# Tuning a nanobody against a TusE/DsrC/DsvC family sulfur relay protein

The target is a bacterial sulfur relay protein of the TusE/DsrC/DsvC family.

Target sequence: MKVGGEDMAYHVRLKDKRYLLTEKDYLVNVEAWDSEIRDWLADRVGVELAQEHLDAIEFIRNTYTKRKTHPNPRVIAANLAKKYGPDKGSLRHFYSLFPKGVQQAFAIAGVPMQGFCF

Starting nanobody, numbered sequentially along the chain: DVQLVESGGGLVQPGGSLRLSCAASGRTSGLYNMGWFRQAPGKEREFIGAIDWISNSEYYALSEYGRFTISRDNSKNTLYLQMNSLRPEDTAVYYCAASTSRRRITVENADYWGQGTLVTVSS

All structures and binding outcomes here come from a structure prediction model, and none has been measured experimentally.

## 1. S57L

Binder S57, in CDR2, only grazes target V12, R13, L14 and W40. With leucine in its place, predicted binding is reduced, and the starting design stays. The variant cannot be placed on the target with confidence. This patch is mostly hydrophobic, so the trouble may be leucine's length or shape.

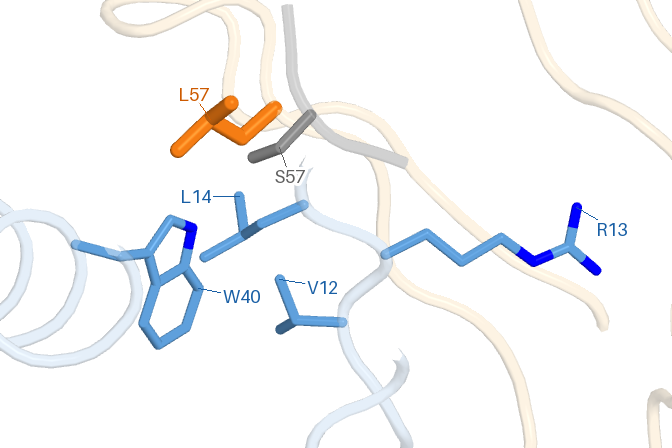
S57L, with the old side chain in gray, the new one in orange, and target V12, R13, L14 and W40 in blue. In every panel, a dashed line is a polar contact in that particular model; the text follows the consensus of the predictions, so the two can differ.

## 2. E58Y

Next along CDR2, E58 makes a backbone-to-backbone hydrogen bond with R13 on a target strand. Computed binding goes down with tyrosine, and the swap is dropped. No reliable pose emerges. Tyrosine could make the same backbone bond, which suggests that the cost lies in the bulky ring or the loss of negative charge near the arginine.

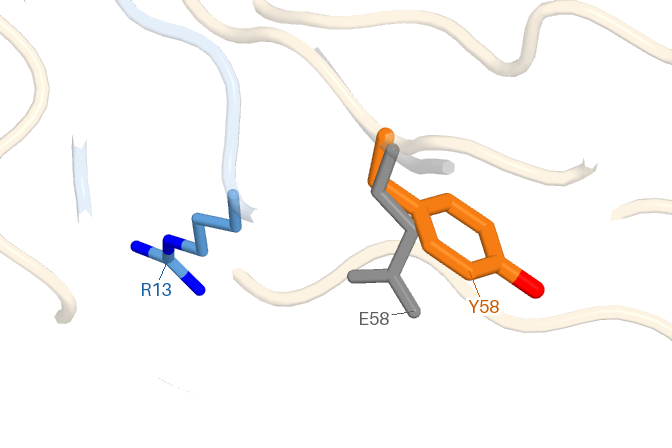
E58Y beside target R13.

## 3. R104H

In CDR3, R104 lies against target Y10 and E23, hydrogen-bonds to the E23 backbone, and forms salt bridges with E23 and D25. Histidine is expected to enhance affinity, and this variant becomes the best design so far.

H104 still rests against target Y10 and E23 and makes a hydrogen bond to D25, although the salt bridges are gone. A compact polar ring may suit this spot because it has less flexibility to lose on binding than arginine.

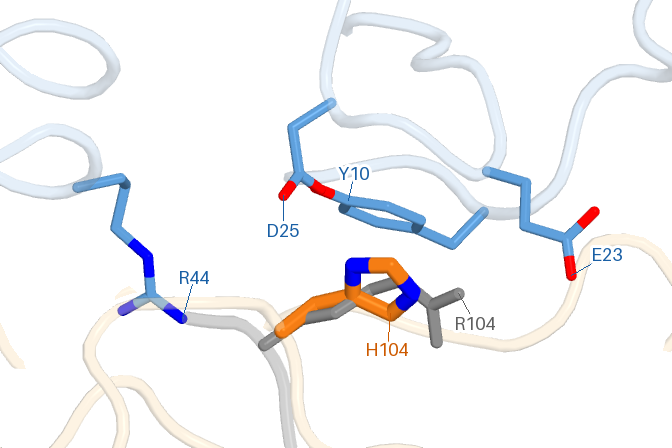
R104H among target Y10, E23, D25 and R44.

## 4. S57V

With H104 in place, valine replaces binder S57, which makes only glancing contact with target V12, R13, L14 and W40. Predicted binding is improved, and V57 is carried forward with H104.

Valine nestles against target L14 and W40, probably filling a small hydrophobic space that serine leaves open. Elsewhere, binder D52 now leans on target R44, while binder R102 loses its salt bridge to target D43.

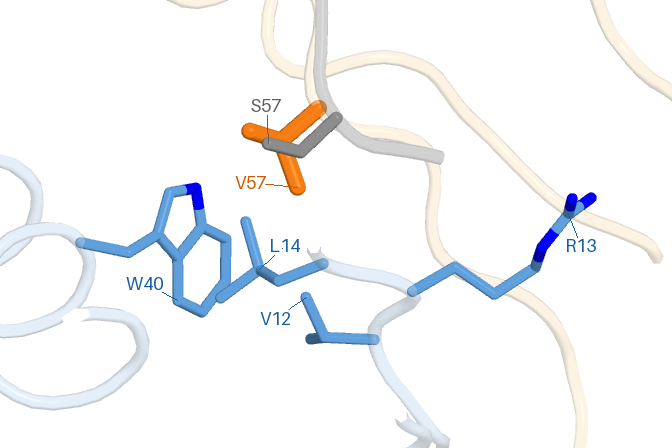
S57V with target V12, R13, L14 and W40.

## 5. H104R

Binder H104, which contacts target Y10 and E23 and hydrogen-bonds to D25, goes back to arginine, now alongside V57. The variant is expected to be a weaker binder, so histidine stays.

Arginine recovers its bond to the target's E23 backbone and its salt bridge to D25. However, binder L62 loses contact with target Y10, and binder R103 loses its own bond to the E23 backbone. The longer side chain seems to make its contacts at the expense of others.

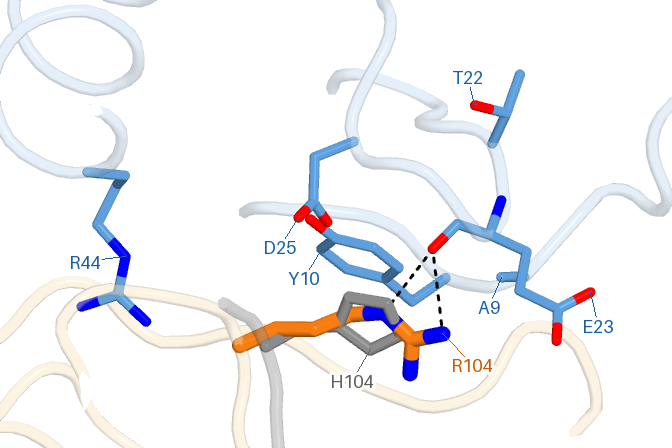
H104R among target A9, Y10, T22, E23, D25 and R44.

## 6. N33Y

N33, in CDR1, hydrogen-bonds to target R44. Swapping it for tyrosine sends computed binding sharply down, and N33 is retained. The model finds no convincing arrangement for the complex. A large ring probably cannot fit where the short amide meets the arginine.

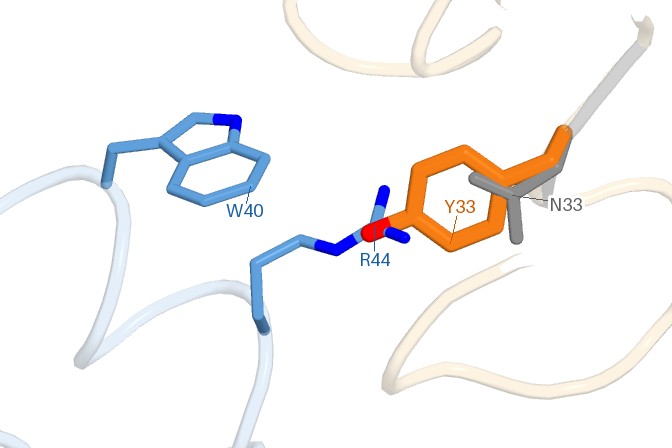
N33Y, laid onto the earlier design's pose, with target W40 and R44.

## 7. E58D

In the best design so far, binder E58 has both a backbone hydrogen bond and a salt bridge with target R13. Shortening it to aspartate is expected to reduce affinity greatly, and the swap is not kept.

D58 only brushes target V12 and R13. Hydrogen bonds also disappear from binder D52 to target W40, binder R102 to target D43, and binder R103 to target R44. Since the charge is the same, glutamate's extra reach likely helps keep the wider interface seated.

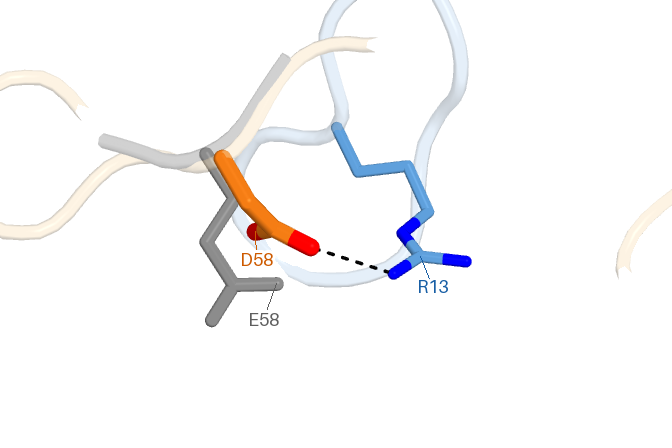
E58D beside target R13.

## 8. H104L

Leucine replaces binder H104, whose ring sits against target Y10 and E23 and bonds to D25. Predicted binding is greatly reduced, leaving the best design so far as it was. There is no trustworthy pose to inspect, but leucine offers no side-chain hydrogen bond and is plausibly a poor neighbor for the acidic loop.

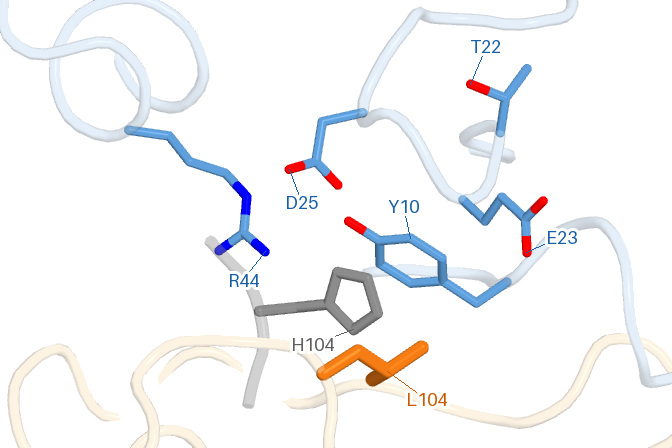
L104 in place of binder H104, with target Y10, T22, E23, D25 and R44.

## 9. H104F

This swap puts a different aromatic ring where binder H104 meets target Y10, E23 and D25. Computed binding goes down, and histidine is kept.

The pose shifts, and F104 touches target Y10, V12, L21, E23, W40 and R44, with no bond to D25. Binder F47 reaches target Y10, while binder S55 and the L62 backbone gain hydrogen bonds to target W40 and H11, respectively. Binder D52 escapes the like charge of target D43 but loses its bond to target W40, and binder N33 loses its bond to target R44. The added contacts apparently do not repay the lost polar anchors.

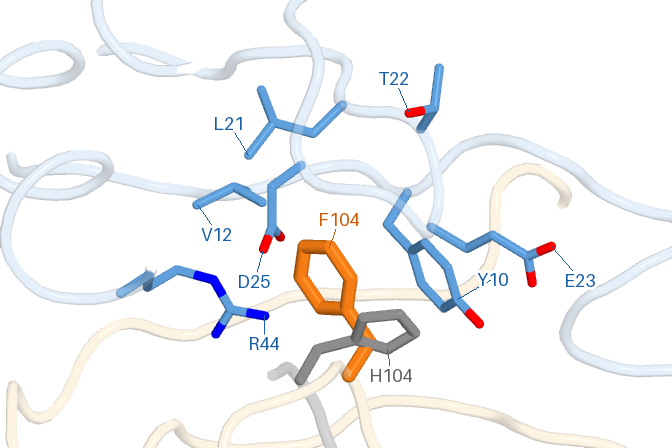
H104F among target Y10, V12, L21, T22, E23, D25 and R44.

## 10. H104P

Here proline takes over from binder H104, next to target Y10, E23 and D25. This variant is expected to be a much weaker binder and is set aside. Its placement on the target is uncertain. Proline cannot donate the hydrogen bond to target D25, and its constrained backbone may also distort CDR3.

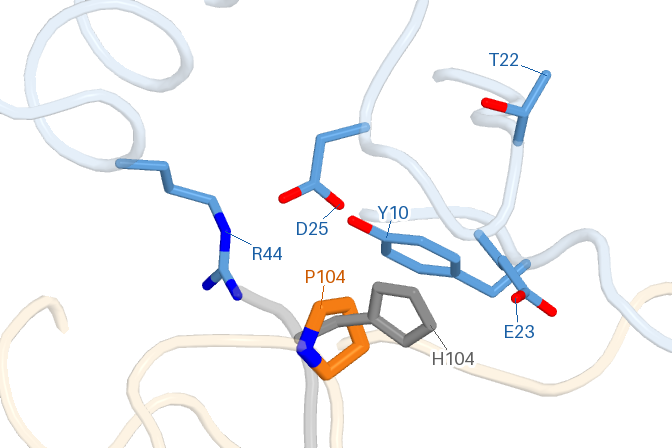
H104P with target Y10, T22, E23, D25 and R44.

## 11. H104Y

Tyrosine brings a ring and a hydroxyl to the site where binder H104 touches target Y10 and E23 and bonds to D25. Computed binding falls steeply, so H104 remains. The model settles on no dependable pose. Tyrosine can donate a hydrogen bond, but its donor sits farther from the backbone, probably too far out to reproduce histidine's geometry.

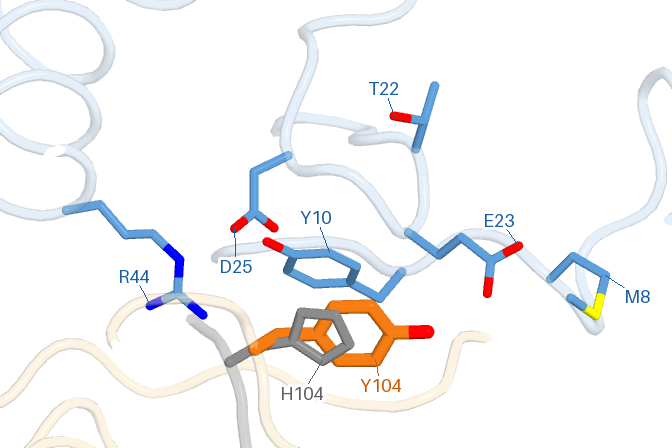
H104Y among target M8, Y10, T22, E23, D25 and R44.

## 12. V57T

Binder V57 rests against target L14 and W40, and threonine exchanges one of its methyl groups for a hydroxyl. Predicted binding is much reduced, and valine stays.

T57 touches the same residues, so the contacts alone do not explain the drop. One possibility is the cost of stripping water from a hydroxyl to press it against a hydrophobic surface.

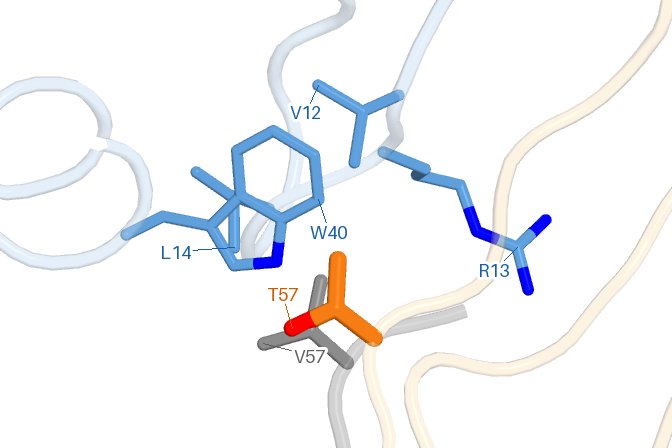
V57T with target V12, R13, L14 and W40.

## 13. R103E

In CDR3, R103 forms a salt bridge with target D25, hydrogen-bonds to the backbone of target E23, and bonds through its own backbone to target R44. Reversing its charge is expected to reduce affinity sharply, and the swap is discarded.

E103 keeps only the backbone bond to target R44. Besides losing the side-chain interactions, it probably suffers repulsion from target E23 and D25.

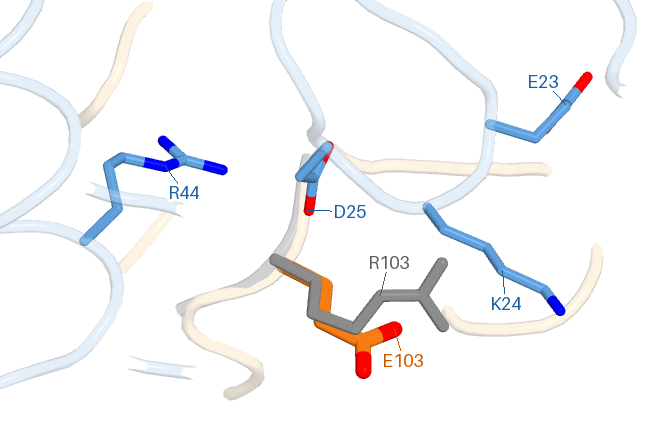
R103E with target E23, K24, D25 and R44.

## 14. N33D

Binder N33, hydrogen-bonded to target R44, becomes aspartate. Computed binding goes up, and D33 joins V57 and H104 in the best design so far.

The hydrogen bond becomes a salt bridge with target R44. Aspartate is nearly the same shape as asparagine, so it likely adds charge attraction without disturbing the fit.

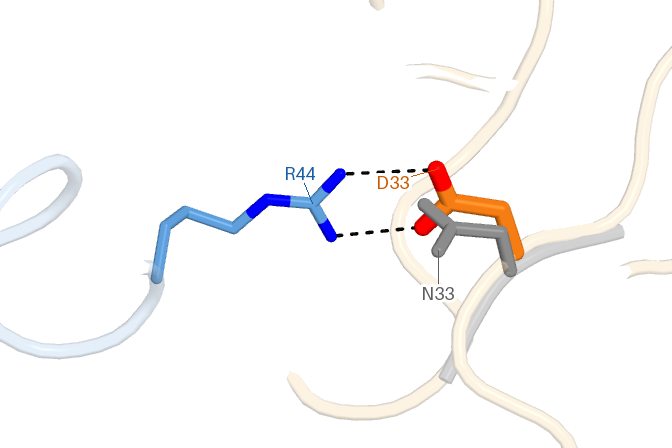
N33D beside target R44.

## 15. V57W

Tryptophan replaces binder V57, which is tucked against target L14 and W40. The variant is expected to be a far weaker binder, and valine is retained. No well-defined complex is predicted. The indole is probably too large for the space, consistent with the earlier leucine result.

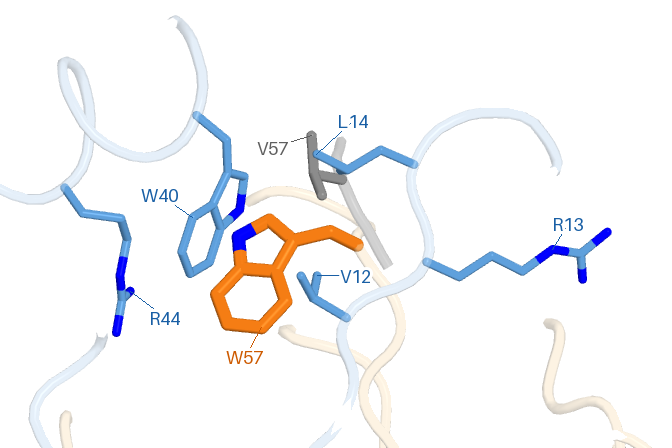
V57W among target V12, R13, L14, W40 and R44.

## The final design

The best design overall carries N33D, S57V and R104H. Its predicted binding is greatly improved over the start, and its interface is modelled with confidence.

Final sequence: DVQLVESGGGLVQPGGSLRLSCAASGRTSGLYDMGWFRQAPGKEREFIGAIDWISNVEYYALSEYGRFTISRDNSKNTLYLQMNSLRPEDTAVYYCAASTSRRHITVENADYWGQGTLVTVSS

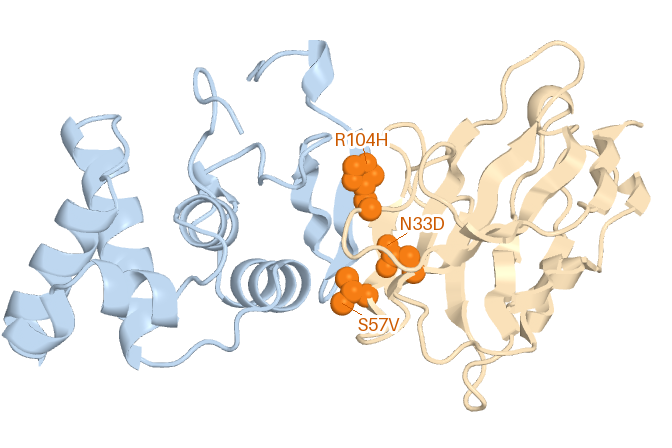
The final complex, with the target in pale blue, the binder in pale orange, and the side chains changed by N33D, S57V and R104H as orange spheres.

## What this target wants from a binder

Around target R44, the predictions favor short acidic side chains. Binder D33 and D52 both form salt bridges to it, and D52 also hydrogen-bonds to target W40. Binder R102 adds hydrogen bonds to target D43 and R44. Nearby, the patch formed by target L14 and W40 favors a small, nonpolar residue at binder position 57, with valine the best of those tried.

Along the target strand, binder E58 and Y60 pair through their backbones with target R13 and H11, and glutamate is preferred to aspartate or tyrosine at 58. Binder Y59 and L62 cover target M8, A9, Y10 and V12. The binder's framework also reaches target H11 through A61 and E64, and target R18 through Y65. Of these binder positions, only 58 is tested by a swap.

At the target's E23–D25 loop, the predictions favor arginine at binder 103 for a salt bridge to target D25. At binder 104 they favor histidine, a compact ring that both lies against target Y10 and hydrogen-bonds to D25.

The models argue against bulky side chains at binder 33 and 57, a hydroxyl at 57, a shortened acid at 58, negative charge at 103, and larger or nonpolar replacements for histidine at 104.